# Substitutions in a minibinder against a bacterial STAS/SEC14 domain-containing protein

Target, a bacterial STAS/SEC14 domain-containing protein: MIEIIANQPDNILAFTAHGQVTGEDYESVLIPAVEAKLKEHRKIRLLYHLDNDFSGFDAKALWDDTKVGFQHLTAWAKIAVVSNNKWILGATKFFGFIWPCPVKVFDNNHLLEANEWLKA

Starting binder: SSSPETLRRLQAIVDRAYDRAVAHYERNGGRLTIAVRREIFQIAAEAVRALLDESGGNIAVVISLMYLLARRLKRRI

All structures and binding changes here are computed rather than measured, and reflect how a model judges each variant's predicted interface.

## Round 1: R37W

What happens when tryptophan replaces Arg37 in the binder's helix 2?

Prediction: R37W is far less likely to bind, by the model. Arg37 rests against target Ile98 and hydrogen-bonds to the backbone of target Trp99, whereas the variant cannot be placed reliably. A rigid ring may lack the reach of arginine's flexible, polar-tipped chain. The starting design remains the baseline, the best design so far.

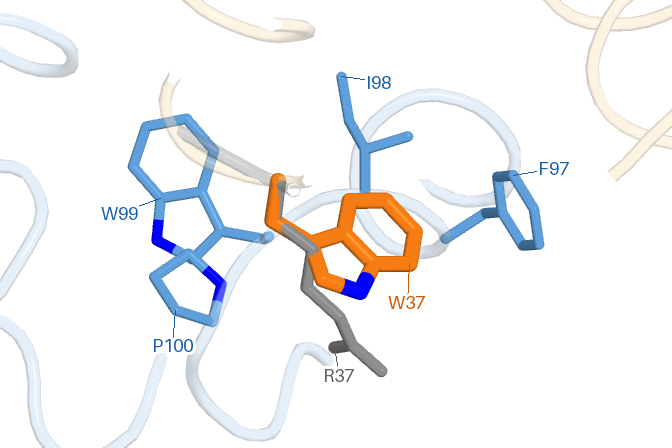
R37W overlaid on the baseline pose, with the old side chain gray, the new one orange and target Phe97, Ile98, Trp99 and Pro100 blue. In every panel, a dashed line is a polar contact in that particular model; a bond that most other predictions lack is treated as absent in the text.

## Round 2: Y67L

Does binder position 67, in helix 3, need an aromatic ring?

Prediction: Y67L leaves predicted affinity about the same. Tyr67 lies against target Phe94, while leucine meets target Trp87, Gly90 and Ala91. Binder Leu52 also picks up target Trp63. One set of nonpolar contacts seems to stand in for another, and the baseline keeps tyrosine.

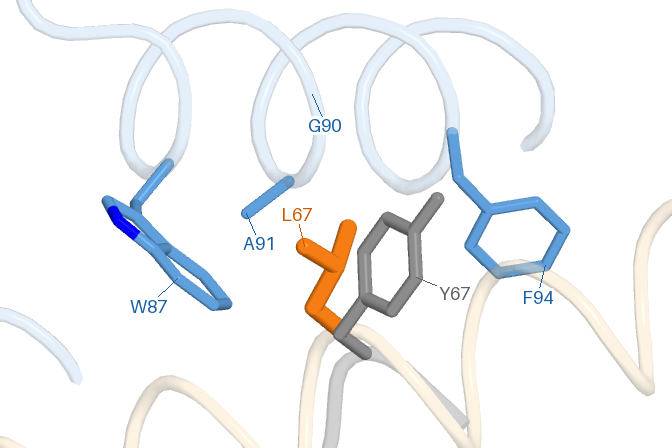
Y67L beside target Trp87, Gly90, Ala91 and Phe94.

## Round 3: F41L

How does leucine compare with Phe41 in the binder's helix 2?

Prediction: With F41L, predicted affinity is far higher. Phenylalanine contacts target Leu73, Ile98 and Trp99. Leucine keeps these and adds target Phe95, while binder Leu52 gains target Trp63. The smaller, branched side chain may settle more easily into this hydrophobic patch. F41L enters the baseline.

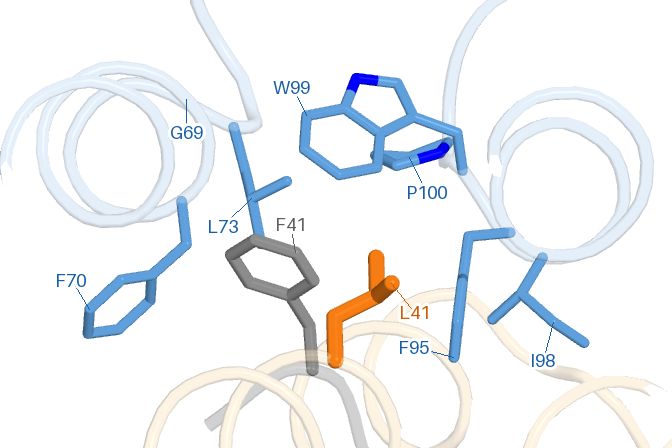
F41L among target Leu73, Phe95, Ile98 and Trp99.

## Round 4: L52V

What does shortening the binder's Leu52, further along helix 2, do?

Prediction: L52V makes binding far less likely, by the model. Leucine sits against target Ala59 and Trp63, but valine only grazes target Ala59 and Leu62. Although also hydrophobic, valine is probably too short to reach the tryptophan ring, and it is less suited to a helix. Leu52 stays.

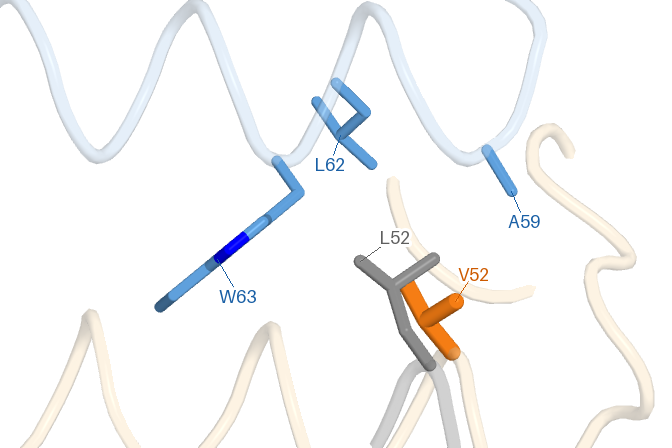
L52V with target Ala59, Leu62 and Trp63.

## Round 5: L52R

How does a longer, charged side chain fare at the same position?

Prediction: Modelled affinity is far lower for L52R. The model finds no dependable arrangement for the complex, so there are no new contacts to interpret. Leucine's partners, target Ala59 and Trp63, offer a largely nonpolar surface where burying a charge is plausibly costly. The baseline retains leucine.

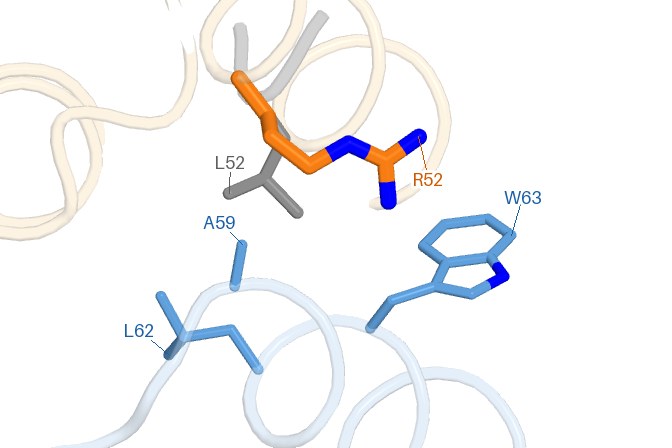
L52R near target Ala59, Leu62 and Trp63.

## Round 6: I59A

What follows from trimming Ile59, early in the binder's helix 3, to alanine?

Prediction: I59A is far more likely to bind, by the model. Isoleucine touches target Phe57, Asp58, Ala59 and Leu62, of which alanine keeps only Phe57 and Leu62. Binder Ile63 now reaches those same residues, although binder Arg37 loses its hydrogen bond to target Trp99. Removing bulk may let helix 3 seat better, bringing a neighbouring side chain into play. The baseline becomes F41L/I59A.

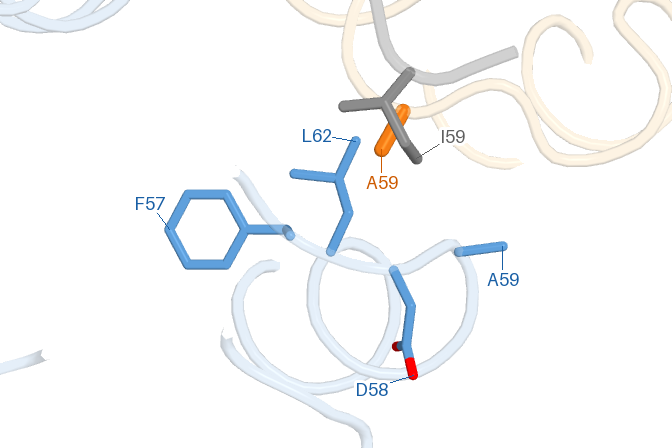
I59A facing target Phe57, Asp58, Ala59 and Leu62.

## Round 7: L41F/A70L

What if binder position 41 returns to phenylalanine while Ala70, in helix 3, grows to leucine?

Prediction: L41F/A70L lowers predicted affinity. Phe41 keeps most of leucine's partners but misses target Ile98, and Leu70 meets target Phe94 and Phe95 as alanine does. Binder Arg37 regains its bond to target Trp99, and binder Tyr67 gains target Ala91 and Phe94. However, binder Ala44 and Met66 lose target Phe95, and binder Val48 loses target Thr66.

The added bulk may disturb the surrounding fit, though neither substitution can be blamed alone. Neither is kept.

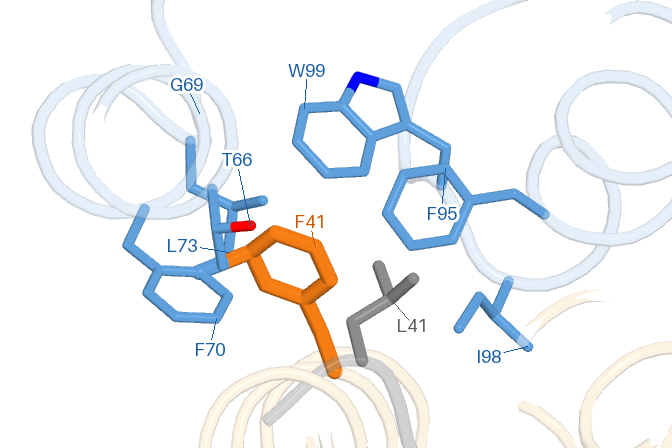
L41F with target Phe70, Leu73, Phe95, Ile98 and Trp99.

## Round 8: A70T

How does threonine alone behave at binder position 70?

Prediction: By the model, A70T is less likely to bind. Both alanine and threonine contact target Phe94 and Phe95, so the contacts do not explain the difference. A larger, branched side chain may sit awkwardly between the helix and these rings. The baseline is unchanged.

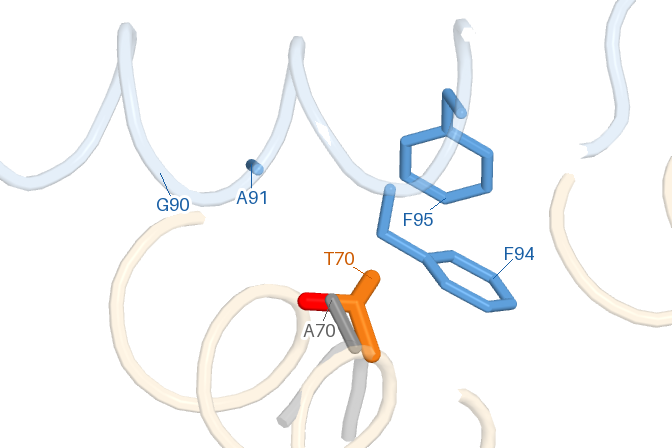
A70T beside target Gly90, Ala91, Phe94 and Phe95.

## Round 9: R37W/G57W

What is the effect of tryptophans at both binder Arg37 and Gly57, in the loop before helix 3?

Prediction: R37W/G57W has far lower predicted affinity. In the baseline, Arg37 contacts target Ile98 and Gly57 just brushes target Ala59. The variant's placement is too uncertain to assign contacts. R37W alone is very damaging in round 1 and could account for this result, leaving the effect of G57W unknown. Both are set aside.

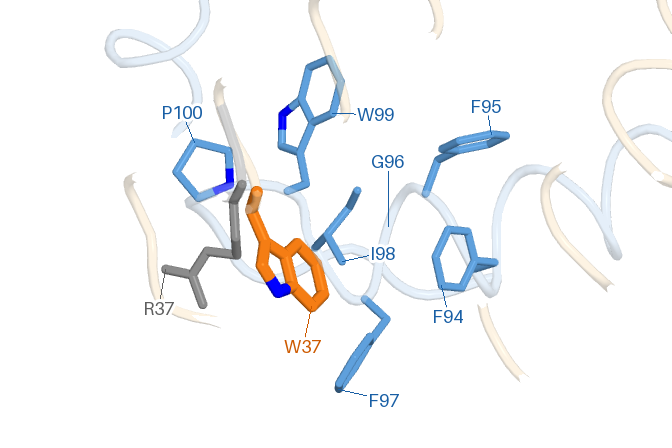
R37W superimposed on the baseline pose, with the target stretch from Phe94 to Pro100.

## Round 10: L41K

How does the interface respond to lysine at binder position 41?

Prediction: L41K leaves the design far less likely to bind, by the model. Leu41 nestles among target Phe70, Leu73, Phe95, Ile98 and Trp99, while the lysine variant yields no trustworthy bound structure. Its charge would presumably have to shed water in a pocket with no acidic partner. Leu41 is retained.

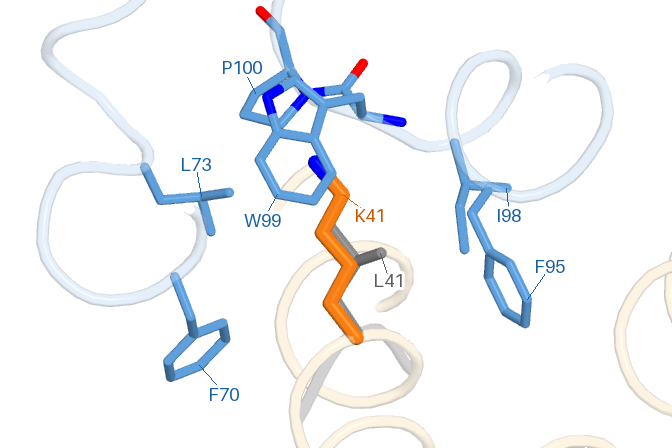
L41K overlaid on the baseline pose, among target Phe70, Leu73, Phe95, Ile98 and Trp99.

## Round 11: S64R/A70G

What comes of lengthening Ser64 to arginine and reducing Ala70 to glycine, both in the binder's helix 3?

Prediction: Computed affinity is higher with S64R/A70G. Arg64 contacts target Trp87, as serine does, and Gly70 only skims alanine's partners, target Phe94 and Phe95. Binder Arg37 gains target Pro100 and a hydrogen bond to the target's Trp99 backbone, and binder Tyr67 gains target Phe94. Meanwhile binder Leu32, Leu41 and Leu73 lose target Ile98, Phe95 and Phe94, respectively.

Arginine can interact favorably with an aromatic face, and glycine may leave room for the phenylalanines, but their contributions cannot be separated. Both are carried forward, making the baseline F41L/I59A/S64R/A70G.

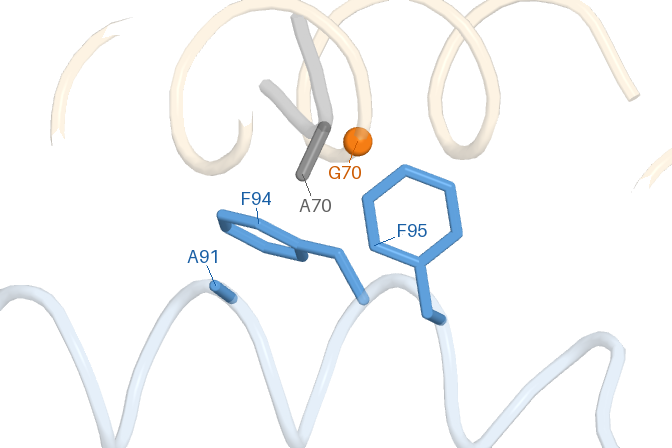
A70G next to target Ala91, Phe94 and Phe95.

## Round 12: V62S

Must binder position 62, in helix 3, be hydrophobic?

Prediction: V62S is about as likely to bind as the baseline, by the model. Valine leans on target Leu62, which serine hardly reaches. Binder Leu52 picks up that same target residue and may make up the difference. The baseline keeps Val62.

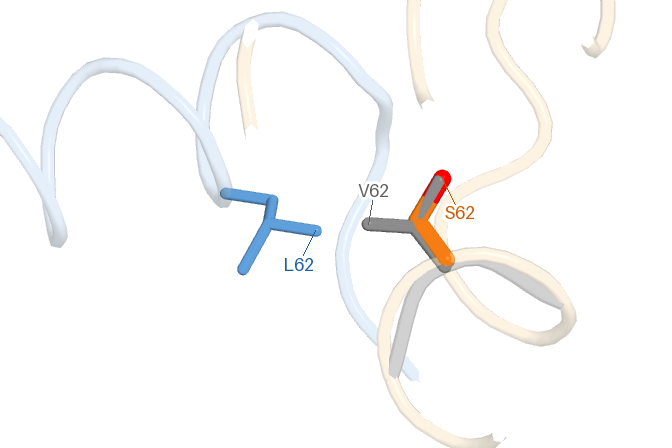
V62S opposite target Leu62.

## Round 13: I63L

Does the branching of the binder's neighbouring Ile63 matter?

Prediction: Expected affinity holds roughly steady with I63L. Isoleucine contacts target Phe57, Leu62, Trp87 and Ile88, and leucine keeps all but Trp87. Elsewhere, binder Ile77 gains target Phe97. This hydrophobic patch appears to accept either shape, and Ile63 stays.

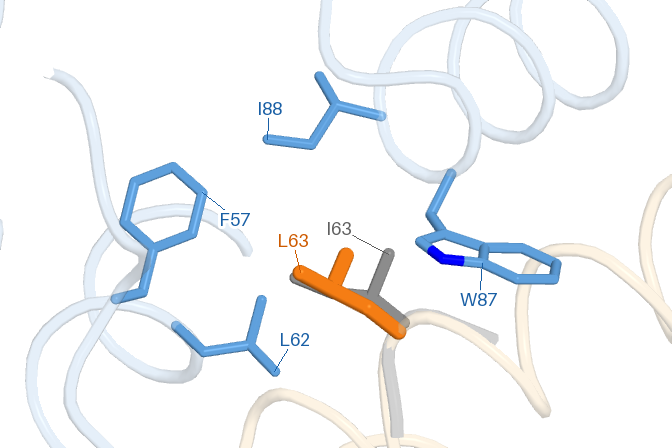
I63L amid target Phe57, Leu62, Trp87 and Ile88.

## Round 14: G70V

What happens when valine replaces the binder's Gly70?

Prediction: G70V gives lower predicted affinity. Valine engages target Phe94 and Phe95 more fully than glycine, and binder Leu41 regains target Phe95. Yet binder Leu69 and Leu73 lose that ring, and binder Arg37 loses target Pro100. In line with the threonine and leucine variants, bulk here may keep neighbouring residues from fitting well. Gly70 remains.

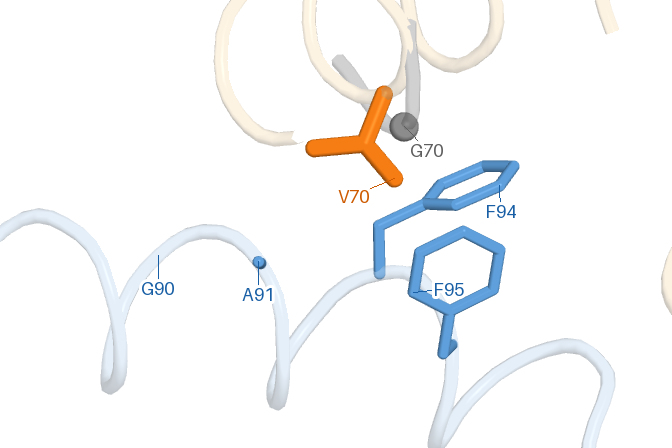
G70V against target Gly90, Ala91, Phe94 and Phe95.

## Round 15: Q11E/R38K

What do glutamate at binder position 11, in helix 1, and lysine at position 38, in helix 2, do together?

Prediction: Q11E/R38K makes little difference to modelled affinity. Neither glutamine nor glutamate at position 11 has a consistent target partner. Arg38 touches target Phe70 and Leu73, while lysine keeps only Leu73, and binder Arg37 loses target Pro100. Lysine, also long and positive, seems an adequate replacement in this pairing. Neither substitution is adopted.

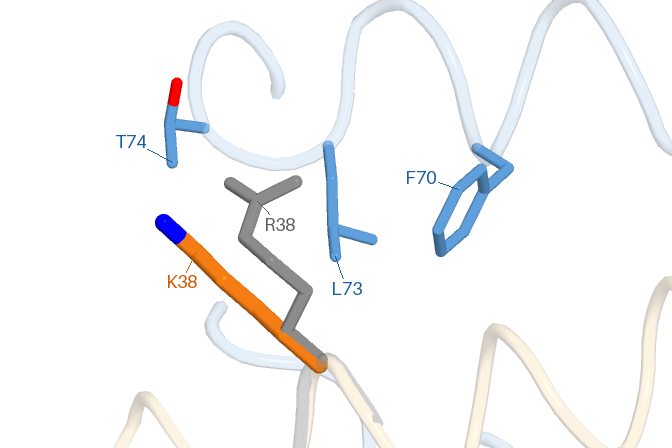
R38K alongside target Phe70, Leu73 and Thr74.

## Round 16: L41Y

How does tyrosine, a ring with a hydroxyl group, fare at binder position 41?

Prediction: The model rates L41Y about as likely to bind as the baseline. Tyrosine keeps leucine's contacts with target Phe70, Leu73, Ile98 and Trp99, adds target Thr66 and Gly69, and hydrogen-bonds to the target backbone at Thr66 and Phe70. Binder Ile40, Leu73 and Ile77 gain target Phe97. In exchange, binder Arg37 loses its hydrogen bond to target Ile98, and binder Ala44 and Val48 lose target Phe95 and Thr66, respectively.

The new hydrogen bonds, which a phenylalanine side chain cannot make, may offset the cost of fitting a ring. The baseline keeps leucine.

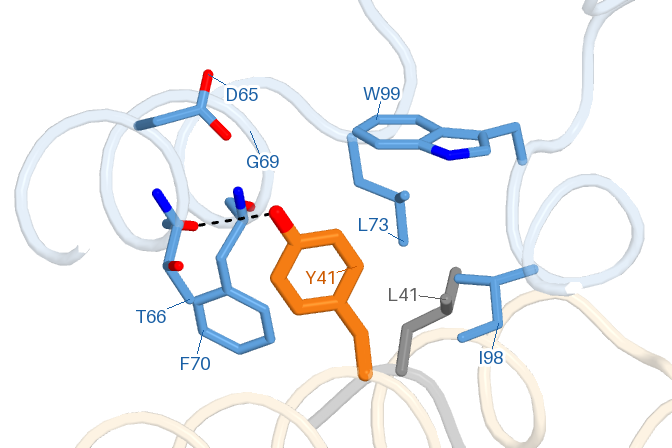
L41Y surrounded by target Thr66, Gly69, Phe70, Leu73, Ile98 and Trp99.

## Round 17: L69I

How does isoleucine compare with Leu69 in the binder's helix 3?

Prediction: After L69I, predicted affinity is essentially unchanged. Either side chain contacts target Phe95, although binder Leu73 loses that ring in the variant. Similar size and hydrophobicity appear sufficient, and Leu69 stays.

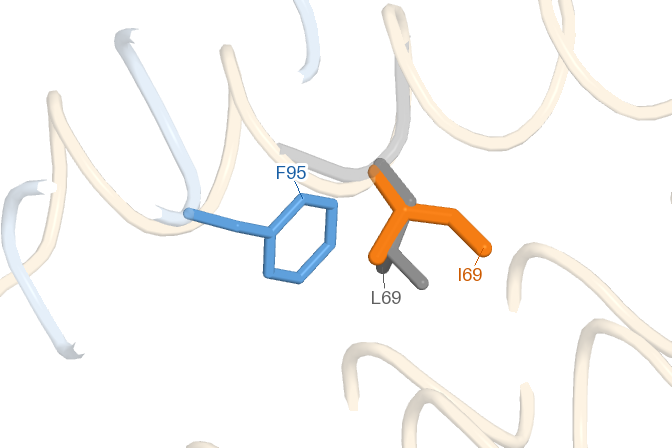
L69I beside target Phe95.

## The final design: F41L/I59A/S64R/A70G

The best design in the series carries F41L/I59A/S64R/A70G. Its predicted affinity is far higher than that of the starting binder, and the model is confident in its interface.

Final binder: SSSPETLRRLQAIVDRAYDRAVAHYERNGGRLTIAVRREILQIAAEAVRALLDESGGNAAVVIRLMYLLGRRLKRRI

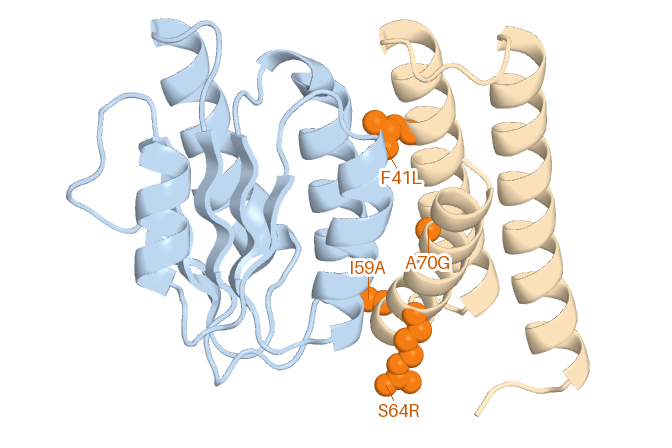
The whole final complex, with the target pale blue, the binder pale orange and the F41L/I59A/S64R/A70G positions shown as orange spheres.

## What this target wants from a binder

The predictions favor a largely hydrophobic face on binder helices 2 and 3. On helix 2, they favor leucine at position 41, among target Phe70, Leu73, Ile98 and Trp99, with tyrosine a comparable alternative. They also favor leucine at position 52, reaching target Ala59 and Trp63. Binder Arg37 supplies a polar anchor, hydrogen-bonding to the target backbone at Phe97, Ile98 and Trp99.

On helix 3, the predictions favor small residues at positions 59 and 70. Alanine suits position 59, beside target Phe57 and Leu62, with isoleucine or leucine at binder position 63 covering the same patch. Glycine or alanine suits position 70, opposite target Phe94 and Phe95, though glycine's advantage over alanine is seen only together with binder Arg64. Binder positions 62, 67 and 69 tolerate the alternatives tried, as do 11 and 38 when changed together.

By the model, the binder should avoid tryptophan at 37, lysine or phenylalanine at 41, valine or arginine at 52, isoleucine at 59, and side chains larger than alanine at 70. A smaller residue can be preferred even when it touches less of the target, apparently because its neighbours then fit better.